# Designing a minibinder against a Vibrio carrier protein

The target is a carrier domain-containing protein from Vibrio, possibly just one domain of it. The binder is a helical minibinder of 88 residues.

Target sequence: MNIEQFIIDKLCIDKSEINERKLTRFFDEIDSFAFIDLIAQVENQFNIFVDLMDITFDQKASVNEVIEWFTQYAEN

Starting binder: SPLPREAPEVRRKAERLQRRAERLRRRAEAAAARPDVSPRVLNGLDVAIDFIDGIAEAIEKIDRLEDLNQVEVLLDKIERVINRIEAM

Backbone model:
Amino acid sequence: MNIEQFIIDKLCIDKSEINERKLTRFFDEIDSFAFIDLIAQVENQFNIFVDLMDITFDQKASVNEVIEWFTQYAEN
Amino acid sequence: SPLPREAPEVRRKAERLQRRAERLRRRAEAAAARPDVSPRVLNGLDVAIDFIDGIAEAIEKIDRLEDLNQVEVLLDKIERVINRIEAM
């Protein structure tokens, strides 16, 4: 299972929604606790370490932008 | 034998984690107030504070020790970032 499918499953959203949904605490789509918990779940599932200082997306990032960030992060 | 007393243990751990979150938040704010803090470090501290605030809110709703153990894991992750920044 790839990172995209894992995140879509954990967020319980439709793949068609990933460009419209936001993943920041400044917009009521995903709270901050759910987001850091998602980070930890991705770390465990894919055996990677995510340094919070490397997070570069802003409060308006879509779910798809977050998925792409994780995908590129795990490749490096 | 008495019934399990999970509610008192849950309350006690929740209160402890809430105080820990408050201390971490104050440490992050103090680090952000230092002179010459780089934009990358300020971004990391802003991210950490956002997560701490969300965790503190979630603790108020948690009634199971298992979920509080997960909160503790998440606070450990945040604390490592703050430790690194404070050591800069």

The target's site combines a helical stretch, including Ser32, Phe33, Ile36 and Asp37, with a mostly looped stretch from Phe49 to Gln59. The binder faces it with helices 2 and 3.

Every structure and binding outcome here is computed, not measured. Each trial modifies the best design so far, called the current lead, and is compared with it. Substitutions are always in the binder.

## Trial 1

Do D50I and E57Q make a stronger or weaker binder?

Prediction: Stronger.

On binder helix 2, Ile50 keeps the backbone hydrogen bond that Asp50 makes to target Ser32, while position 57 has no lasting contact before or after. The contacts do not explain the gain, though shedding negative charge may suit this acidic target. Both substitutions carry forward.

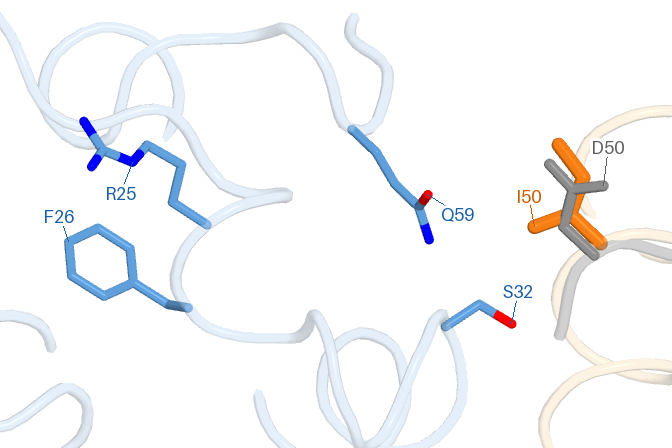
D50I, with the old side chain gray, the new one orange, and target Arg25, Phe26, Ser32 and Gln59 blue. These views use one predicted model apiece and draw its polar contacts as dashes; the text follows the consensus of the predictions, so the two can differ.

## Trial 2

Should you prioritize a variant with N43L, G54R and Q57K?

Prediction: No; expected binding falls sharply.

The variant cannot be placed reliably on the target. In the current lead, binder Asn43 hydrogen-bonds to the backbone of target Ile55, which a leucine side chain cannot do. Binder Gly54 grazes target Ser32 and Phe33, where arginine may lack room. Neither explanation is tested separately, and nothing is kept.

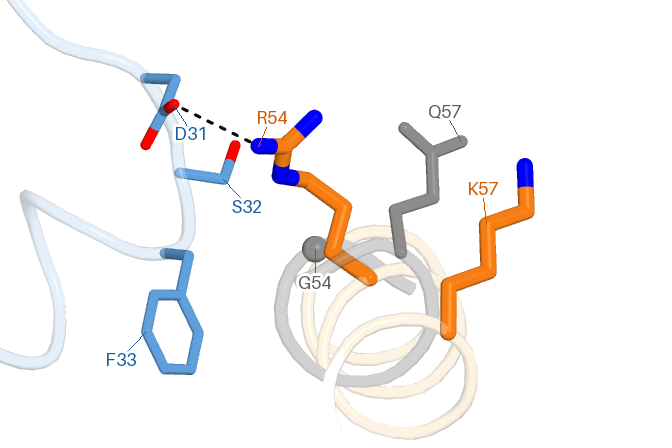
G54R and Q57K beside target Asp31, Ser32 and Phe33.

## Trial 3

Will L74V and V81Y let the binder engage the target more strongly?

Prediction: No, far less strongly.

No dependable binding arrangement emerges. On helix 3, binder Leu74 originally rests against target Phe33, Ile36 and Asp37, and binder Val81 against target Leu52 and Met53. Shrinking one while enlarging the other may unsettle the helix in this design. The current lead stands.

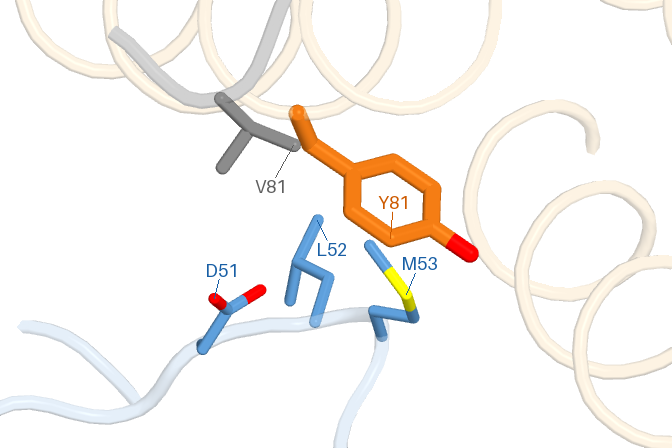
V81Y beside target Asp51, Leu52 and Met53.

## Trial 4

Does the G44R variant bind better or worse than the current lead?

Prediction: Much worse.

Binder Gly44, on helix 2, only brushes target Met53, yet with arginine there the binder's placement becomes uncertain. Having no side chain probably lets the helix approach closely. Glycine stays.

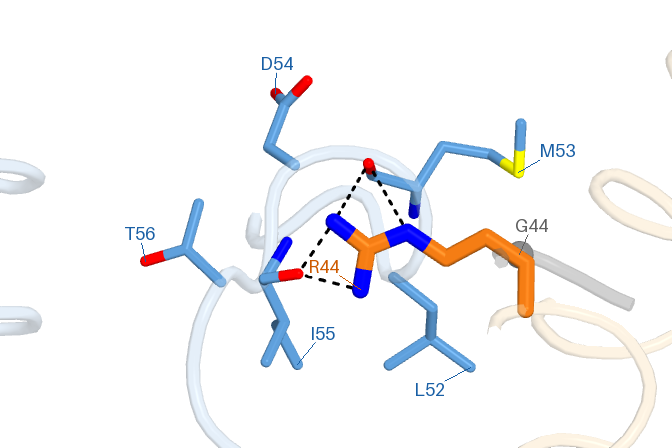
G44R beside target residues Leu52 through Thr56.

## Trial 5

Are R40F and G44V favorable changes for binding?

Prediction: No, highly unfavorable.

The complex has no trustworthy arrangement. Binder Arg40 contacts target Met53 and forms a salt bridge with target Asp54, a bridge phenylalanine cannot make. Valine at binder position 44 may also crowd the target, as suspected for arginine. Both are dropped.

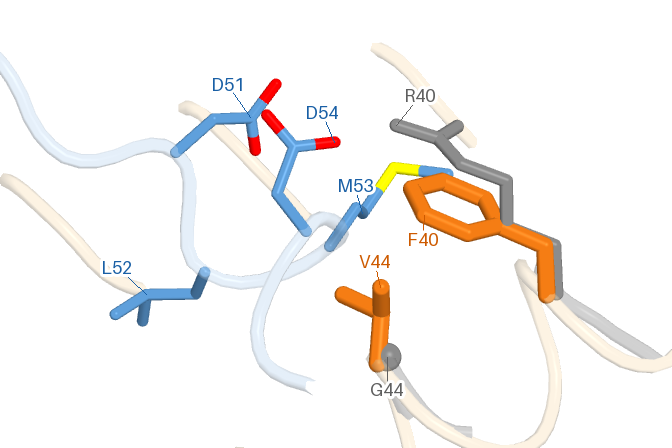
R40F and G44V, overlaid on the earlier design's pose, with target residues Asp51 through Asp54.

## Trial 6

How do N43K, G54A and V81Y alter recognition of the target?

Prediction: Recognition improves.

The binder shifts. Its Tyr81 spreads over target Phe49, Asp51 and Leu52 and hydrogen-bonds to the Val50 backbone, which valine's side chain cannot do. Binder Lys43 keeps the bond to target Ile55, adds one to the Phe57 backbone and touches Met53. Binder Ala54 settles against target Ser32.

Elsewhere, binder Ile50 trades its hydrogen bond for contact with target Phe35 and Ile36, and binder Arg40 loses its salt bridge. All three substitutions carry forward, sharing the credit. V81Y also appears in trial 3, so its partners seem to matter.

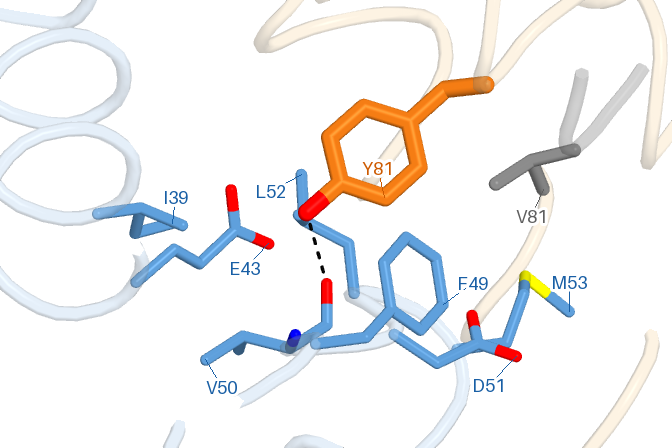
V81Y among target Phe49, Val50, Asp51, Leu52 and Met53.

## Trial 7

Would you call the I78V variant a stronger or weaker binder?

Prediction: Far weaker.

Binder Ile78, on helix 3, just grazes target Ile36, but trimming one carbon leaves no reliable placement. So light a contact does not explain the loss; isoleucine may also support the binder's own core. It stays.

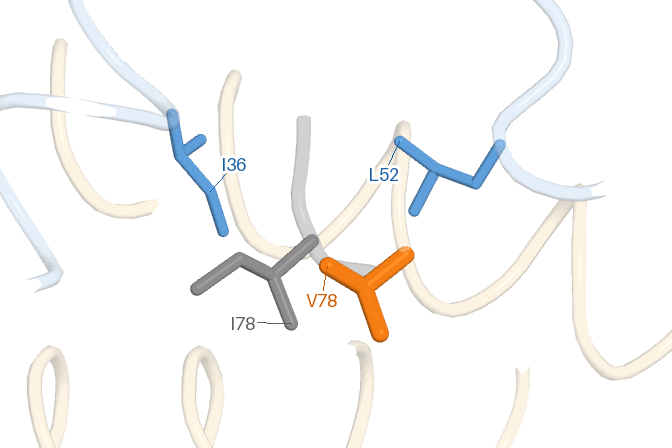
I78V beside target Ile36 and Leu52.

## Trial 8

Does D46I deserve priority when choosing binders to make?

Prediction: Yes; expected binding rises.

On binder helix 2, Asp46 has no consistent partner, whereas Ile46 lies against target Ile55 and Asp58. It plausibly adds nonpolar packing while removing a negative charge near another. Binder contact with target Met53 passes from Arg40 and Lys43 to Tyr81 and Ile85, and binder Lys43 loses its bond to target Ile55. D46I joins the current lead.

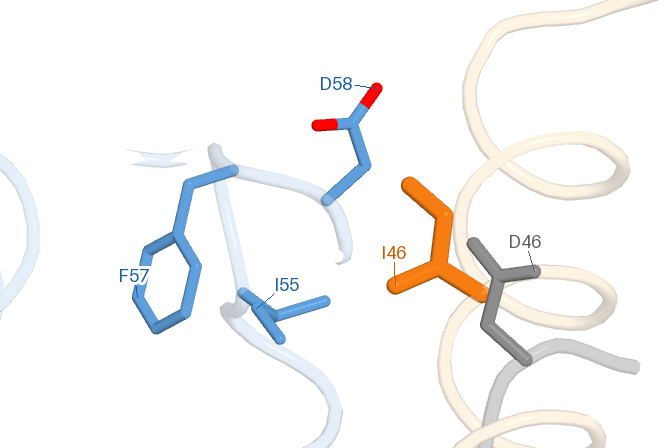
D46I beside target Ile55, Phe57 and Asp58.

## Trial 9

Will I46Y and V47W make the binder hold the target more strongly?

Prediction: No, much less strongly.

The binder sits differently. Its Val47 touches target Leu52 and Met53, whereas tryptophan reaches target Phe35, Leu52, Ile55, Phe57 and Asp58, and binder Tyr46 loses contact. The large ring may displace its neighbor and force a poorer overall fit. Neither substitution is kept.

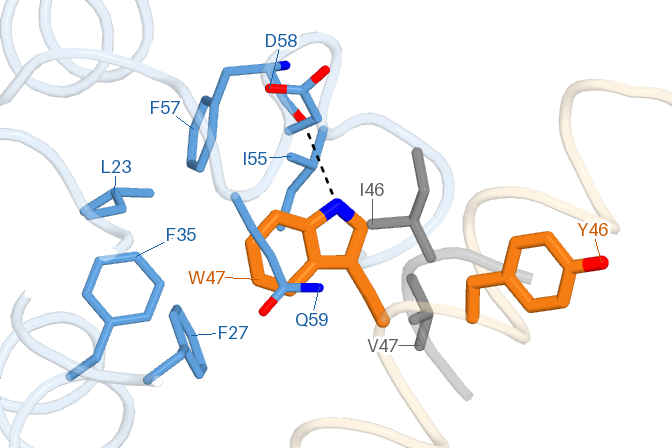
V47W and I46Y with target Phe35, Ile55, Phe57 and Asp58.

## Trial 10

Would L74M with I78P bind better or worse than the current lead?

Prediction: Far worse.

Binder Leu74 and Ile78 both lean on target Ile36, but the variant has no credible docking position. Proline lacks the backbone hydrogen that a helix needs, making it the likelier cause, although methionine is not tested alone. Both are discarded.

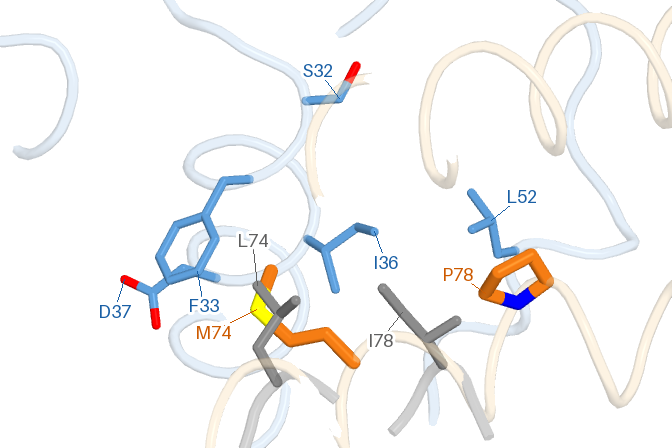
L74M and I78P, overlaid on the earlier design's pose, with target Phe33, Ile36, Asp37 and Leu52.

## Trial 11

Is the combination of A54E and Q70Y favorable for binding?

Prediction: No, strongly unfavorable.

The variant's placement is unresolved. In the current lead, binder Ala54 sits against target Ser32, while binder Gln70 touches target Phe33 and hydrogen-bonds to Asp37. Glutamate may bring unwelcome bulk and charge near target Asp31, or tyrosine may fit poorly. The current lead stands.

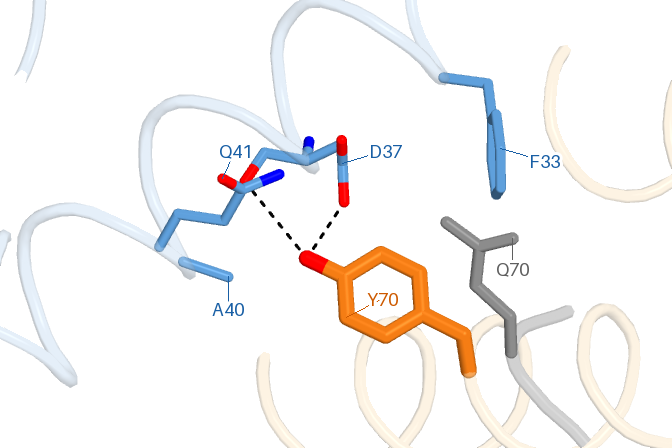
Q70Y beside target Phe33, Asp37, Ala40 and Gln41.

## Trial 12

What do I55L, Q70R and L74V do to recognition?

Prediction: Recognition worsens greatly.

No convincing complex emerges. Binder Gln70 and Leu74 both meet target Phe33, while binder Ile55 has no persistent target contact. The loss could arise at the interface or within the binder, and the contacts cannot say which. None is retained.

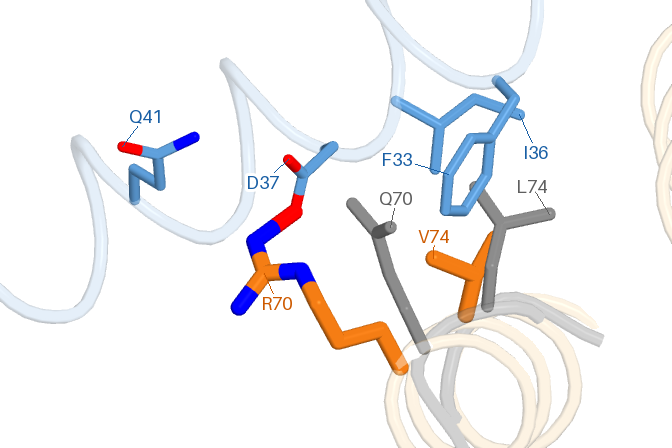
Q70R and L74V beside target Phe33, Ile36, Asp37 and Gln41.

## Trial 13

With Q70V and L74V, is the binder stronger or weaker?

Prediction: Stronger.

Binder Val70 gives up glutamine's hydrogen bond but rests against target Phe33 and Asp37. Binder Val74 keeps target Phe33 and Ile36 and adds Asp37. Binder Gln57 gains a hydrogen bond to the target's Phe33 backbone, though binder Ile50 and Phe51 lose target Ile36.

Compact side chains may seat well together here. L74V also appears in the losses of trials 3 and 12, so its value seems to depend on context. Both substitutions carry forward.

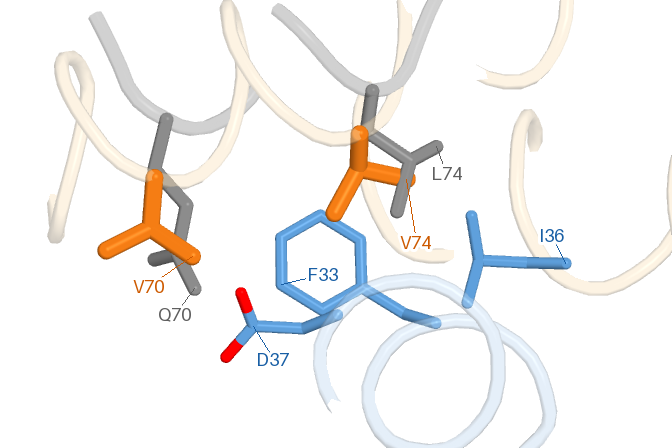
L74V and Q70V beside target Phe33, Ile36 and Asp37.

## Trial 14

Should L45R with Y81L be a priority?

Prediction: No; expected binding falls.

Binder position 45 stays clear of the target. Binder Leu81 retains target Asp51 and Leu52 but loses Phe49 and the hydrogen bond to the Val50 backbone. Losing tyrosine's reach and hydroxyl is the likelier cause, though the pair is not separated. Neither is kept.

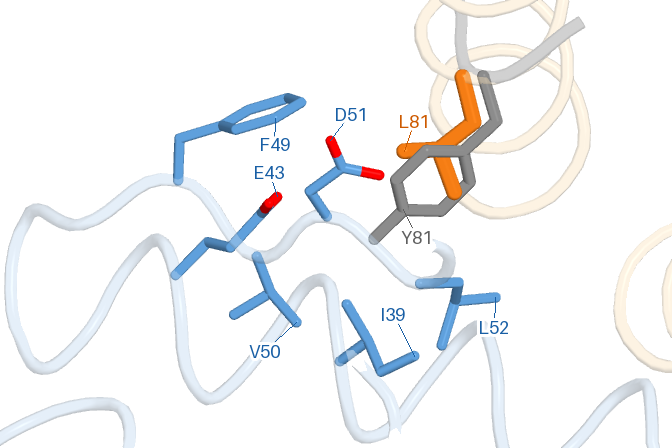
Y81L among target Phe49, Val50, Asp51 and Leu52.

## Trial 15

Do A14V and Q57D let the binder engage more strongly?

Prediction: No, far less strongly.

Binder position 14, on helix 1, has no regular target contact. Binder Gln57 hydrogen-bonds to the backbone of target Ser32 and Phe33; aspartate loses those bonds and puts negative charge beside target Asp31. Repulsion and lost bonding probably both contribute. The current lead stands.

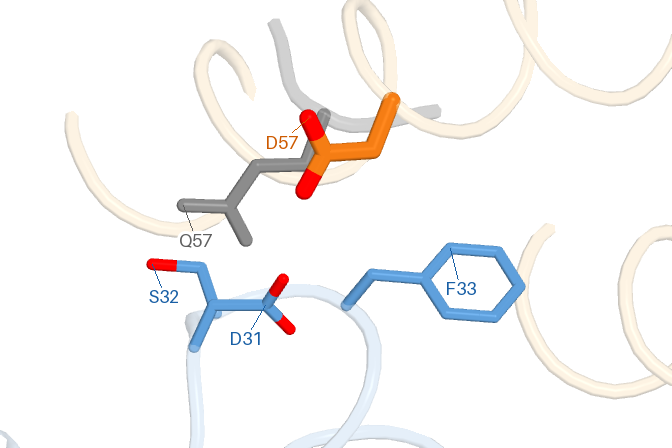
Q57D beside target Asp31, Ser32 and Phe33.

## Trial 16

Does a variant with K61R and I78Q bind better or worse?

Prediction: Much worse.

Binder Arg61 touches target Phe33 as lysine does, but binder Gln78 only skims target Ile36, against which isoleucine packs. A polar group in a hydrophobic spot is the likely problem, consistent with the sensitivity seen in trial 7. Both are dropped.

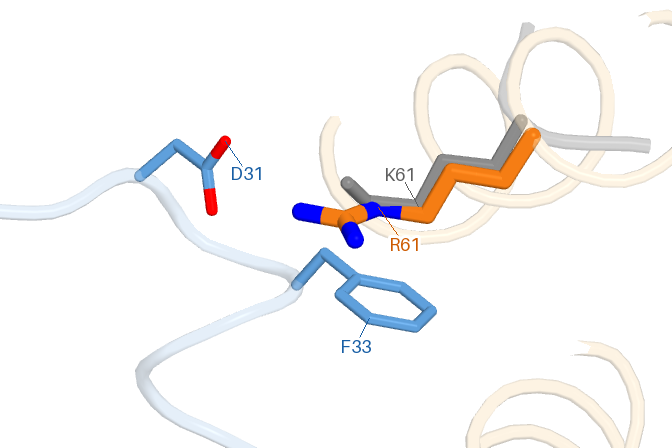
K61R beside target Asp31 and Phe33.

## Trial 17

Would you judge K43R and I50V favorable for binding?

Prediction: No, very unfavorable.

Binder position 43 moves from target Ile55 to Met53, and position 50 from target Phe35 to Ser32 and Ile36. Binder Ile46 also loses target Asp58, and binder Gln57 its bond to target Phe33. This suggests that helix 2 sits less well, without singling out either substitution. Neither is kept.

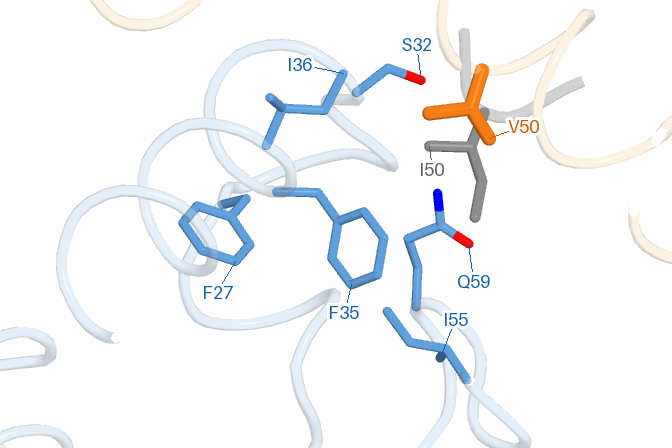
I50V among target Phe27, Ser32, Phe35 and Ile36.

## Trial 18

How does I49L affect recognition of the target?

Prediction: Recognition is essentially unchanged.

Either side chain at this helix 2 position only brushes target Gln59. Exchanging similar hydrophobic residues at the rim apparently matters little, and the current lead keeps Ile49.

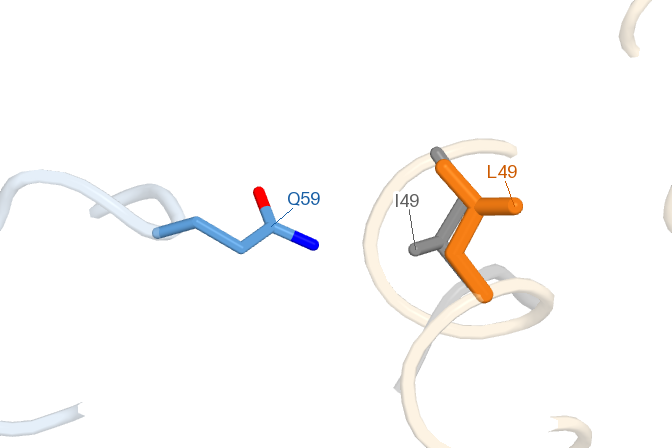
I49L beside target Gln59.

## Trial 19

Do V74A and R80A give a stronger or weaker binder?

Prediction: Far weaker.

The variant cannot be positioned with confidence. Binder Val74 contacts target Phe33, Ile36 and Asp37, while binder Arg80 has no stable partner on the target. Alanine is probably too small at position 74, although R80A may contribute. Both are discarded.

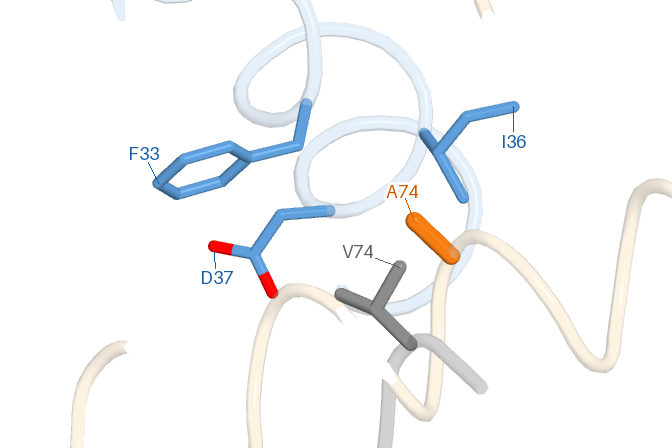
V74A beside target Phe33, Ile36 and Asp37.

## What this target wants from a binder

The best design comes from trial 13 and is predicted to bind far better than the start, with a confidently modeled interface. It carries N43K, D46I, D50I, G54A, E57Q, Q70V, L74V and V81Y.

Final binder: SPLPREAPEVRRKAERLQRRAERLRRRAEAAAARPDVSPRVLKGLIVAIIFIDAIAQAIEKIDRLEDLNVVEVVLDKIERYINRIEAM

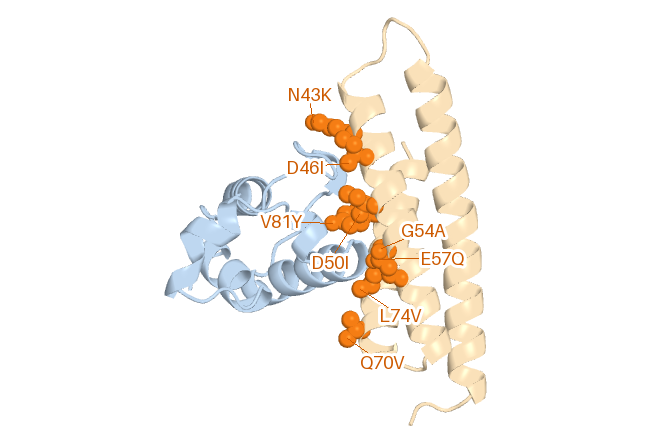
The final complex, with the target pale blue, the binder pale orange, and side chains that differ from the start as orange spheres.

The predictions favor compact hydrophobic side chains around target Phe33 and Ile36, supplied by binder Ala54, Ala58, Val70, Val71, Val74 and Ile78. Binder Val47, Phe51 and Ile85 cover target Leu52 and Met53, while binder Ile50 meets target Phe35 and binder Ile46 meets target Asp58. Only D46I is shown to improve predicted binding on its own.

Around this patch, the predictions favor side chains that combine packing with polar interactions. Binder Gln57 and Tyr81 hydrogen-bond to the target's backbone, and binder Lys77 and Arg84 pair with target Glu43 and Asp51.

They disfavor bulk at binder Gly44 and every replacement tried for Ile78. With less certainty, because these changes come in combinations, they also disfavor acid near target Asp31, large residues at binder positions 47, 54 and 70, and alanine at 74. Since L74V and V81Y each appear in both predicted gains and losses, a substitution is best judged together with its partners.